# Fitting a nanobody to ribosomal protein uL23

This site on the large ribosomal subunit protein uL23 of *Frankia alni* posed a mixed chemical problem. Hydrophobic side chains lay among arginines and exposed backbone, so a binder had to cover nonpolar surface without stranding the polar groups beside it. All structures and mutational effects described here came from computation, and none was measured experimentally.

Target sequence: MIPDPRDVILRPVVSEKSYGLLDENVYTFIVHPDANKTQIKLAVQQIFSVRVLRVNTINRQGKRKRTKHGWGHRSATKRALVSLAPGDTIEIFGGPGA

Starting nanobody: QLQLVESGGGLVQAGGSMRLSCAASGFTYIYDMGWHRQAPGKQRELVAKIRDDSPDYDDSVKGRFTISRDNTKNTVYLQMNSLKVEDTAVYYCAAFGLTLSGWRDYWGQGTQVTVSS

Structure prediction before any mutation:
Amino acid sequence: MIPDPRDVILRPVVSEKSYGLLDENVYTFIVHPDANKTQIKLAVQQIFSVRVLRVNTINRQGKRKRTKHGWGHRSATKRALVSLAPGDTIEIFGGPGA
Amino acid sequence: QLQLVESGGGLVQAGGSMRLSCAASGFTYIYDMGWHRQAPGKQRELVAKIRDDSPDYDDSVKGRFTISRDNTKNTVYLQMNSLKVEDTAVYYCAAFGLTLSGWRDYWGQGTQVTVSS
């Protein structure tokens, strides 16, 4: 169980693809690997004071990576694509031009 | 490059008024902003903070200080009225919010407020 919304929503994803989804009112976050869609929806609604229509998740299993002199470790990651209700937005990049 | 820039401090007579400003940059989303103060020889203490237009004040300043936030500029203001000598302190802006690297607390460098009798 992950009770704190700020432990559910870990950081934004910034990429060409995620930036393009903003035109569709879809926001992309790295979320806690154990968070389910309901927890993600509630966390986004509580943190950002918005209504969430849909959450899609993309899971990526963590693996250990071999290196020549030590361990590289890739933790399990989960991405959430969060669709907001019309009229609701998040100023996730500090607003347009300032 | 997270930055909090305070302005508006200085010298004022008791009973007077002063307005502090703090502009934040480098956050992708600011959860709350506020003001703390530190008088000489004392620990830093919360004065006021604001989240979603819901302010919270220390009892010592209720009714005299007003915190507000400009949602479009990531700027917080502290209107200080009926100032007392006891309000003399360095006032620090603080912000808690989301960055590209995760959730971060950040502090300004402080601005001196001196209330003379």

Numbering is sequential along each chain and follows no antibody scheme. Every mutation was in the nanobody, and each design was built from and compared with the running best, initially the starting sequence.

## CDR1, CDR3 and the hydrophobic surface

The first design combined Y31I in CDR1 with L100T in CDR3. Y31 had rested on target I47, in a helix, and L100 on target V14, in a loop. Predicted affinity fell, and the pair was dropped. The nanobody could not be placed reliably, so poorer coverage by the smaller side chains was only a possible explanation.

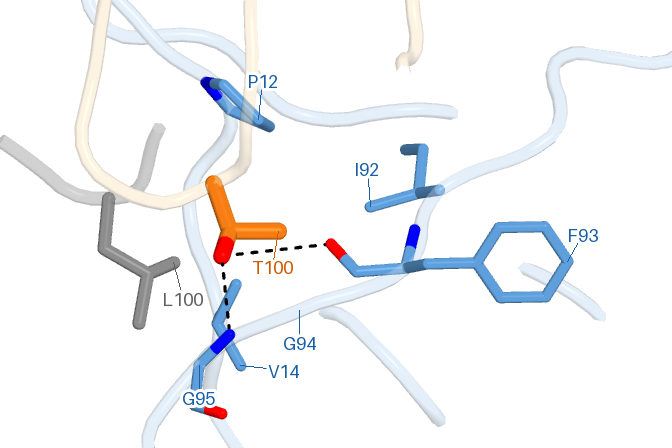
L100T is shown near target P12, V14 and I92, with the old side chain gray, the new one orange and target residues blue. Dashes in these pictures mark polar contacts in a single prediction; the discussion ignores those that don't recur across predictions.

T28L and L100W enlarged two side chains that had touched target I92 and V14, respectively. This design ranked worse and was set aside. It gave no dependable structure to show whether either larger residue had crowded the interface.

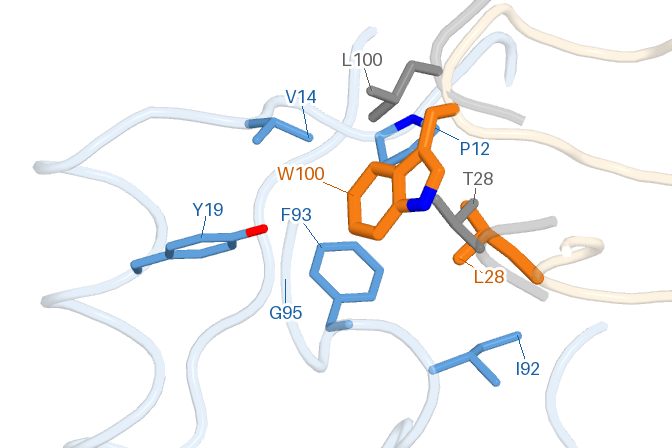
L100W and T28L are shown with target P12, V14, Y19 and I92.

Next came Y29F and L98F. Binder Y29 had lain against target F48 and hydrogen-bonded to the backbone of target I47, while L98 had touched target P12. The pair was predicted to stabilize the complex and became the running best. Binder F29 now met target I47, F48 and I92, and F98 reached across target I9, L10, R11, P12, F29, F48 and I92. Elsewhere, Y31 gained contact with target R6, T28 left target I92, and D52 lost its hydrogen bond to target S49. Broader hydrophobic burial probably outweighed the lost bonds, though neither mutation could be credited alone.

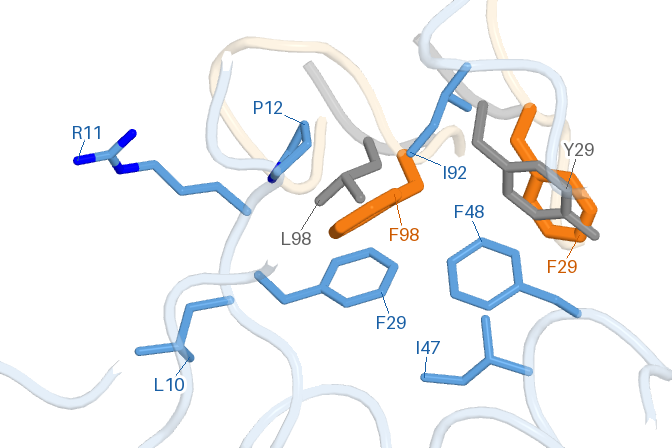
L98F and Y29F are shown among target L10, R11, P12, F29, I47, F48 and I92.

## Around target R6 and the exposed backbone

L100I was paired with W103Y in CDR3. L100 by now only grazed the target, whereas W103 lay against target R6 and I47 and hydrogen-bonded to the backbone of target R6 and I9. The mutations were predicted to be severely damaging and were discarded. No convincing binding mode emerged; tyrosine may have been unable to reproduce the indole's combination of shape and hydrogen bonding.

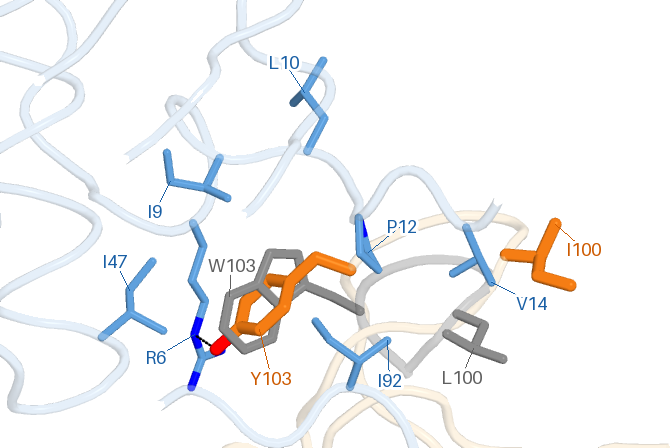
W103Y and L100I are shown with target R6, I9, V14 and I47.

R51T and W103V replaced that same tryptophan and a CDR2 arginine that had bonded to the backbone of target Q46. Predicted affinity fell sharply, leaving the running best unchanged. The complex could not be modelled with confidence, but both replacements were plausibly too short to reach the old partners.

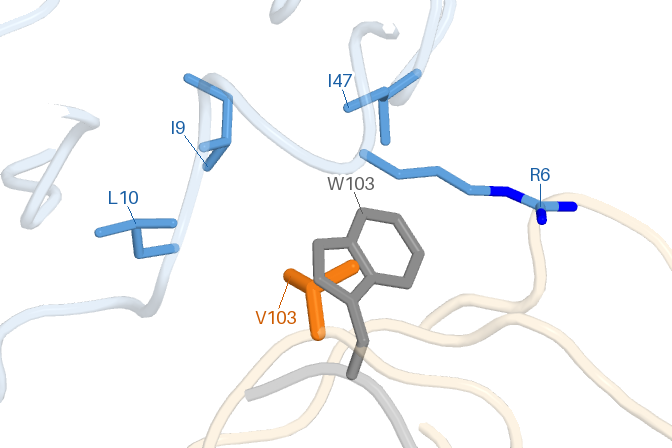
W103V is shown beside target R6, I9, L10 and I47.

F96Q and L100Y altered a CDR3 phenylalanine lying on target R6 and the leucine that skimmed target V14. The design ranked better, and both mutations were carried forward. Q96 stayed against target R6 and added a hydrogen bond to it, while Y100 settled onto target V14. An amide can accept a hydrogen bond from arginine, which may have helped, although the fuller contact at position 100 could also have contributed.

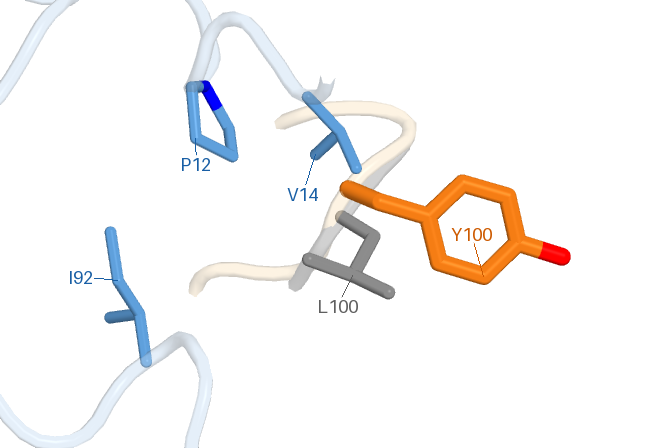
L100Y is shown with target P12, V14 and I92.

Y31R and Y100R put positive charges where one tyrosine had covered target R6 and I47 and the other target V14. They were predicted to destabilize the complex greatly and were not kept. The geometry was uncertain, but repulsion from target R6 and charge against hydrophobic surface were both plausible costs.

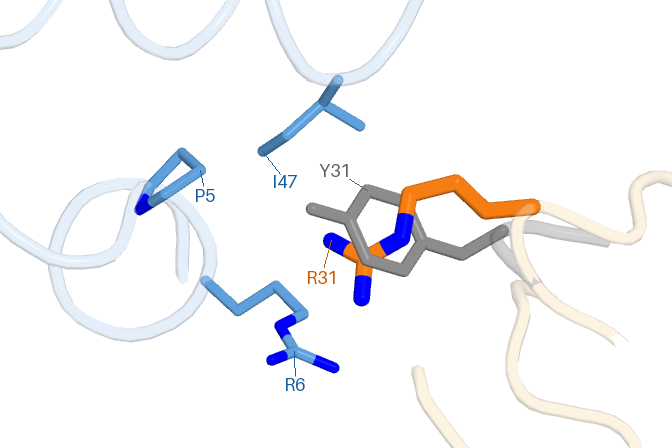
Y31R, laid onto the earlier design's pose, is shown with target P5, R6 and I47.

D52T came with W103L. In the running best, D52 again hydrogen-bonded to target S49, and W103 retained its backbone bonds to target R6 and I9. The design ranked far worse and was dropped. No reliable contacts could be read from it, though a leucine side chain could not have supplied the indole's hydrogen bonding.

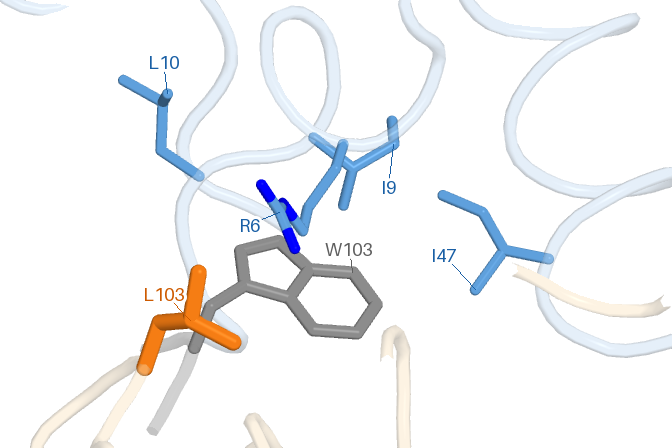
W103L is shown near target R6, I9, L10 and I47.

## The target's P12 patch and neighboring helix

F98T and T99F moved an aromatic ring one step along CDR3. F98 had covered the broad patch around target P12, which T99 had only brushed. Predicted affinity fell steeply, and the running best stood. The binding orientation was unresolved; presumably a ring at 99 could not make up for a small polar residue at 98.

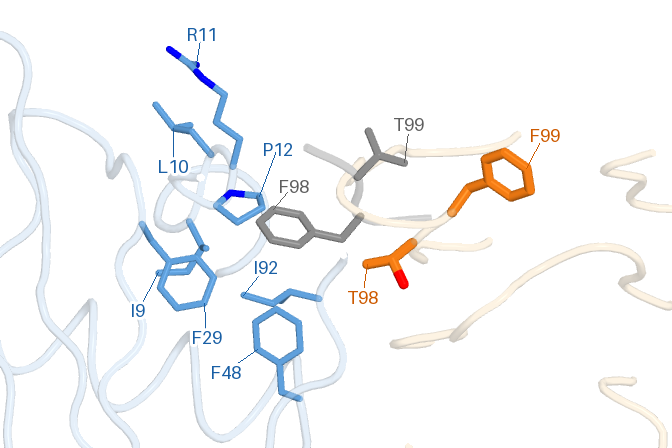
F98T and T99F are shown with target I9, L10, R11, P12, F29, F48 and I92.

Y31I and Y100V substituted branched aliphatic residues for the tyrosine on target R6 and I47 and the one on target V14. This was predicted to be highly damaging and was not retained. There was no trustworthy model, but both designs containing Y31I had now lost ground, hinting that hydrophobicity alone was insufficient at 31.

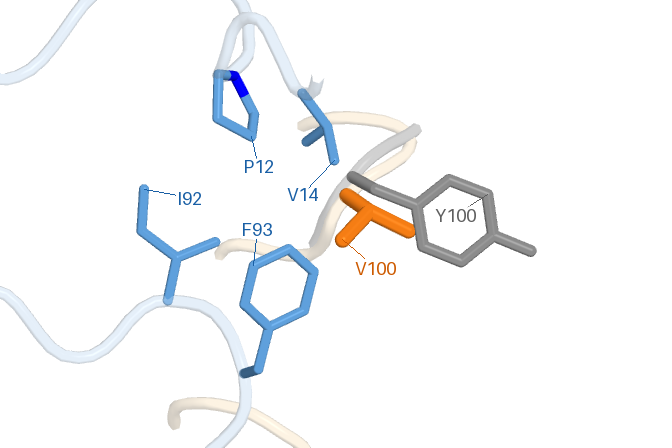
Y100V is shown beside target P12, V14, I92 and F93.

R51K and Q96F changed two hydrogen-bonding residues, whose partners had been the target's Q46 backbone and R6, respectively. The design ranked far worse and was discarded. K51 made no persistent contact, and F96 leaned on target R6 without bonding to it. Losing both bonds probably explained the fall, and positive charge alone had not preserved the contact at 51.

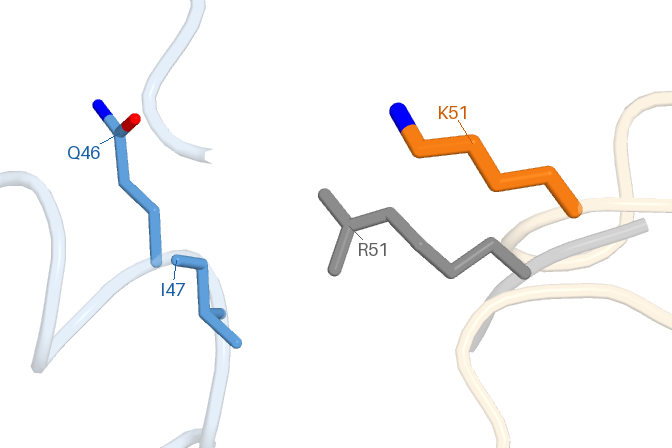
R51K is shown with target Q46 and I47.

F29Y restored a hydroxyl to the binder ring lying on target I47 and F48, while Y100G removed the side chain covering target V14. The pair was predicted to destabilize the complex and was dropped. Y29 kept target F48 but left I47 for target I90 and I92, bonding to the backbone of target E91. G100 scarcely reached target P12. The shifted ring, lost packing or a more flexible CDR3 could each have been responsible.

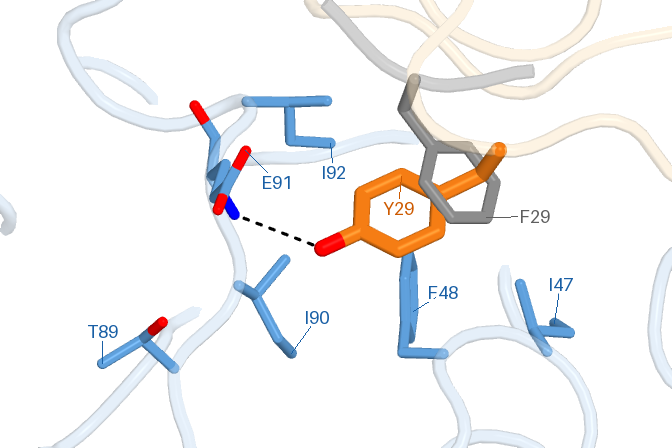
Binder F29Y is shown among target I47, F48, I90, E91 and I92.

F98L and S101Y changed the ring spanning the target's P12 patch and a serine that had just reached target R11. They were predicted to be tolerated, with essentially no change in rank, so the running best was kept. L98 held target P12, F48 and I92, and Y101 remained marginal. Those hydrophobic contacts may have been sufficient, unless the tyrosine offset a loss in a way the contacts did not reveal.

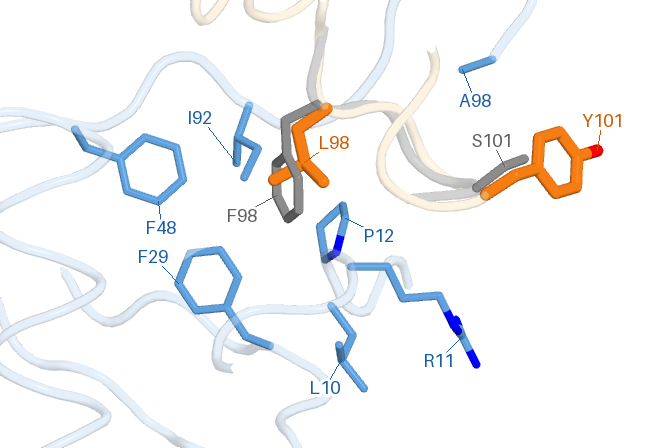
F98L and S101Y are shown with target R11, P12, F48 and I92.

## Target I47, S49 and the interface rim

Y31F and W103Y exchanged one aromatic for another at both positions bridging target R6 and I47, of which W103 also bonded to target backbone. Predicted affinity fell a long way, and neither was kept. No well-defined complex emerged. With W103Y now in two large losses, an aromatic ring alone seemed inadequate at 103; the value of the Y31 hydroxyl remained unknown.

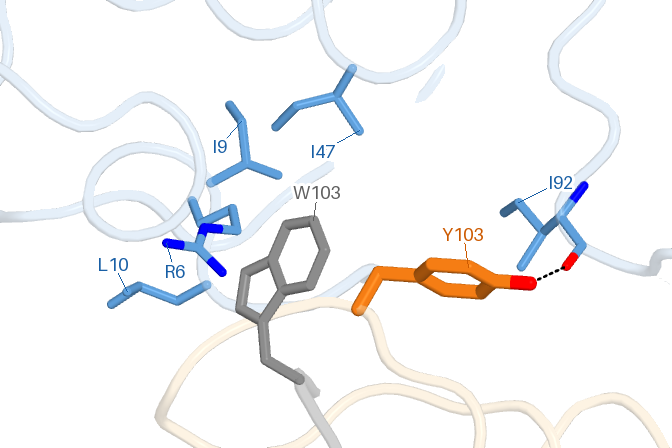
W103Y is shown near target R6, I9, L10 and I47.

D52L and Y100L placed leucines where aspartate had hydrogen-bonded to target S49 and tyrosine had rested on target V14. The combination was predicted to be advantageous and became the running best. L52 only skimmed target S49, and L100 lightly brushed target P12, V14 and I92, so the contacts did not explain the gain. One possibility was that partly burying the aspartate's charge had cost more than its bond repaid.

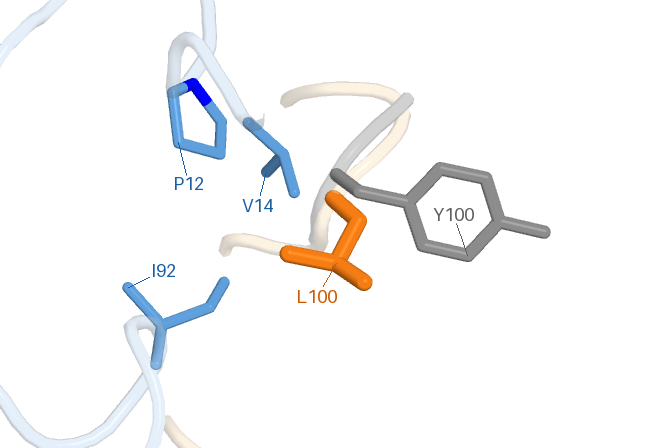
Y100L is shown beside target P12, V14 and I92.

T99V and W103L replaced a threonine at the fringe of target P12 and I92 and the tryptophan bonded to target R6 and I9. They were predicted to destabilize the complex strongly and were rejected. Placement was again unreliable, and the missing indole, common to several large losses, was the likelier cause.

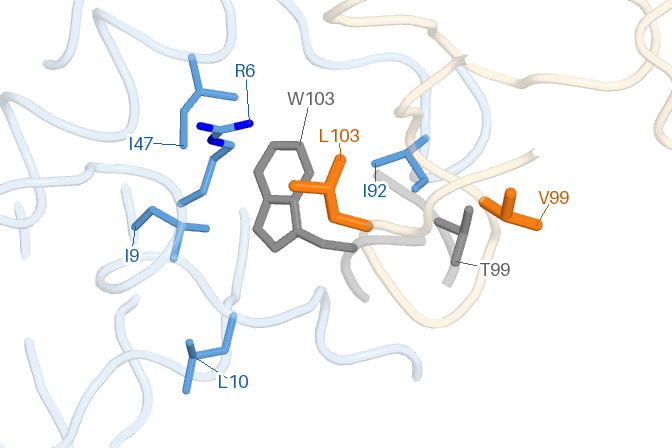
W103L and T99V, laid onto the earlier design's pose, are shown with target R6, I9, I47 and I92.

Y31P and Q96L changed two partners of target R6: Y31 had lain against it and target I47, and Q96 had hydrogen-bonded to it. The design ranked far worse and was set aside. It yielded no credible arrangement, but leucine could not replace the amide's bond, and proline may have distorted CDR1 besides removing the aromatic contact.

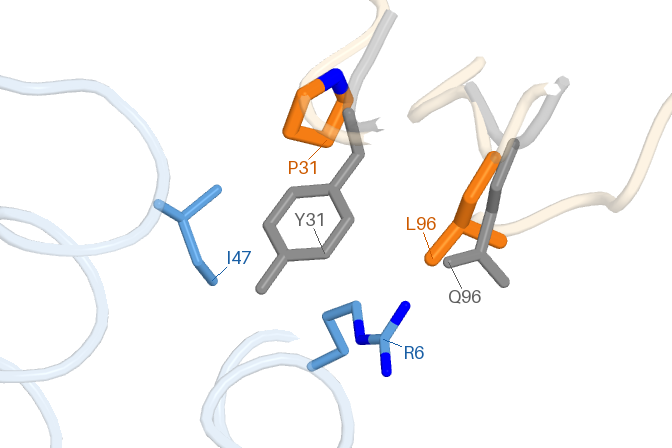
Y31P and Q96L are shown with target R6 and I47.

F29T and S101F removed the binder ring on target I47 and F48 and added one where serine had grazed target R11. Predicted affinity fell sharply, and the pair was dropped. T29 retained only target F48, and F101 found no lasting partner. Y31 gained target P5, while R51 lost its backbone bond to target Q46 and approached target R6. The smaller residue at 29 may have let the interface slip, bringing two positive charges together.

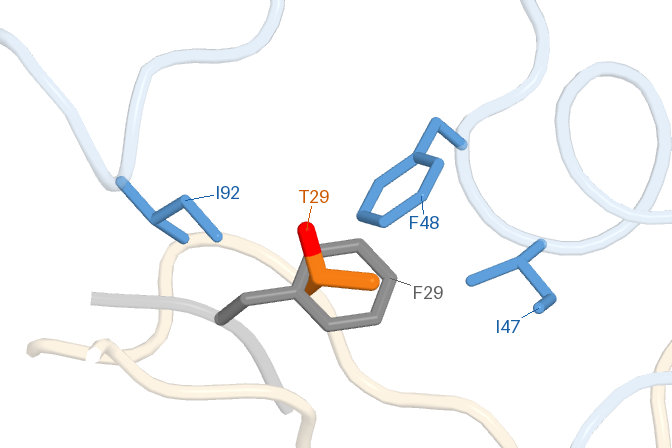
Binder F29T is shown with target I47, F48 and I92.

## The whole interface

The best design overall carried Y29F, D52L, F96Q and L98F, with position 100 returned to leucine. It ranked far better than the starting nanobody, and its interface was predicted with confidence.

Final sequence: QLQLVESGGGLVQAGGSMRLSCAASGFTFIYDMGWHRQAPGKQRELVAKIRLDSPDYDDSVKGRFTISRDNTKNTVYLQMNSLKVEDTAVYYCAAQGFTLSGWRDYWGQGTQVTVSS

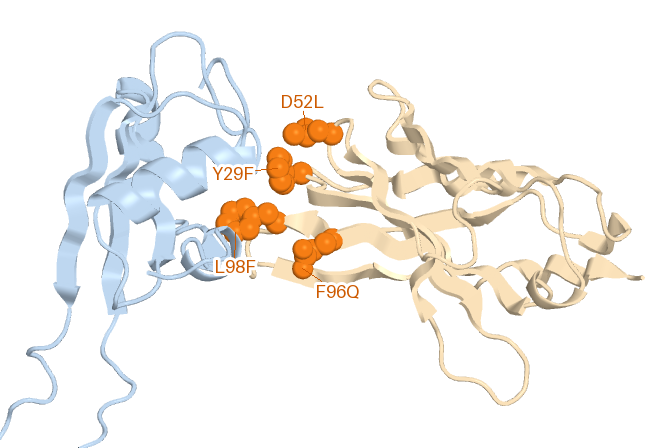
The whole final complex is shown with the target pale blue, the binder pale orange and side chains that differ from the start as orange spheres.

The predictions favored hydrophobic coverage supported by a few well-placed hydrogen bonds. Binder F29 covered target I47 and F48, and F98 spread over target P12, F48, I92 and their neighbors, although leucine at 98 was tolerated alongside S101Y. Y31 and W103 both lay against target R6 and I47. The polar links ran from W103 to the backbone of target R6 and I9, from R51 to the backbone of target Q46, and from Q96 to target R6. At the rim, the best design had lightly engaged leucines at 52 and 100 and did without a bond to target S49.

Because mutations came in pairs, individual preferences remained inferences. With that caution, the predictions favored keeping tryptophan at binder position 103, tyrosine at 31, arginine at 51, an amide at 96 and sizeable nonpolar side chains at 29 and 98. They argued against small polar residues at those last two positions, against new positive charge facing target R6 or V14, and against assuming that tyrosine could stand in for tryptophan, or lysine for arginine.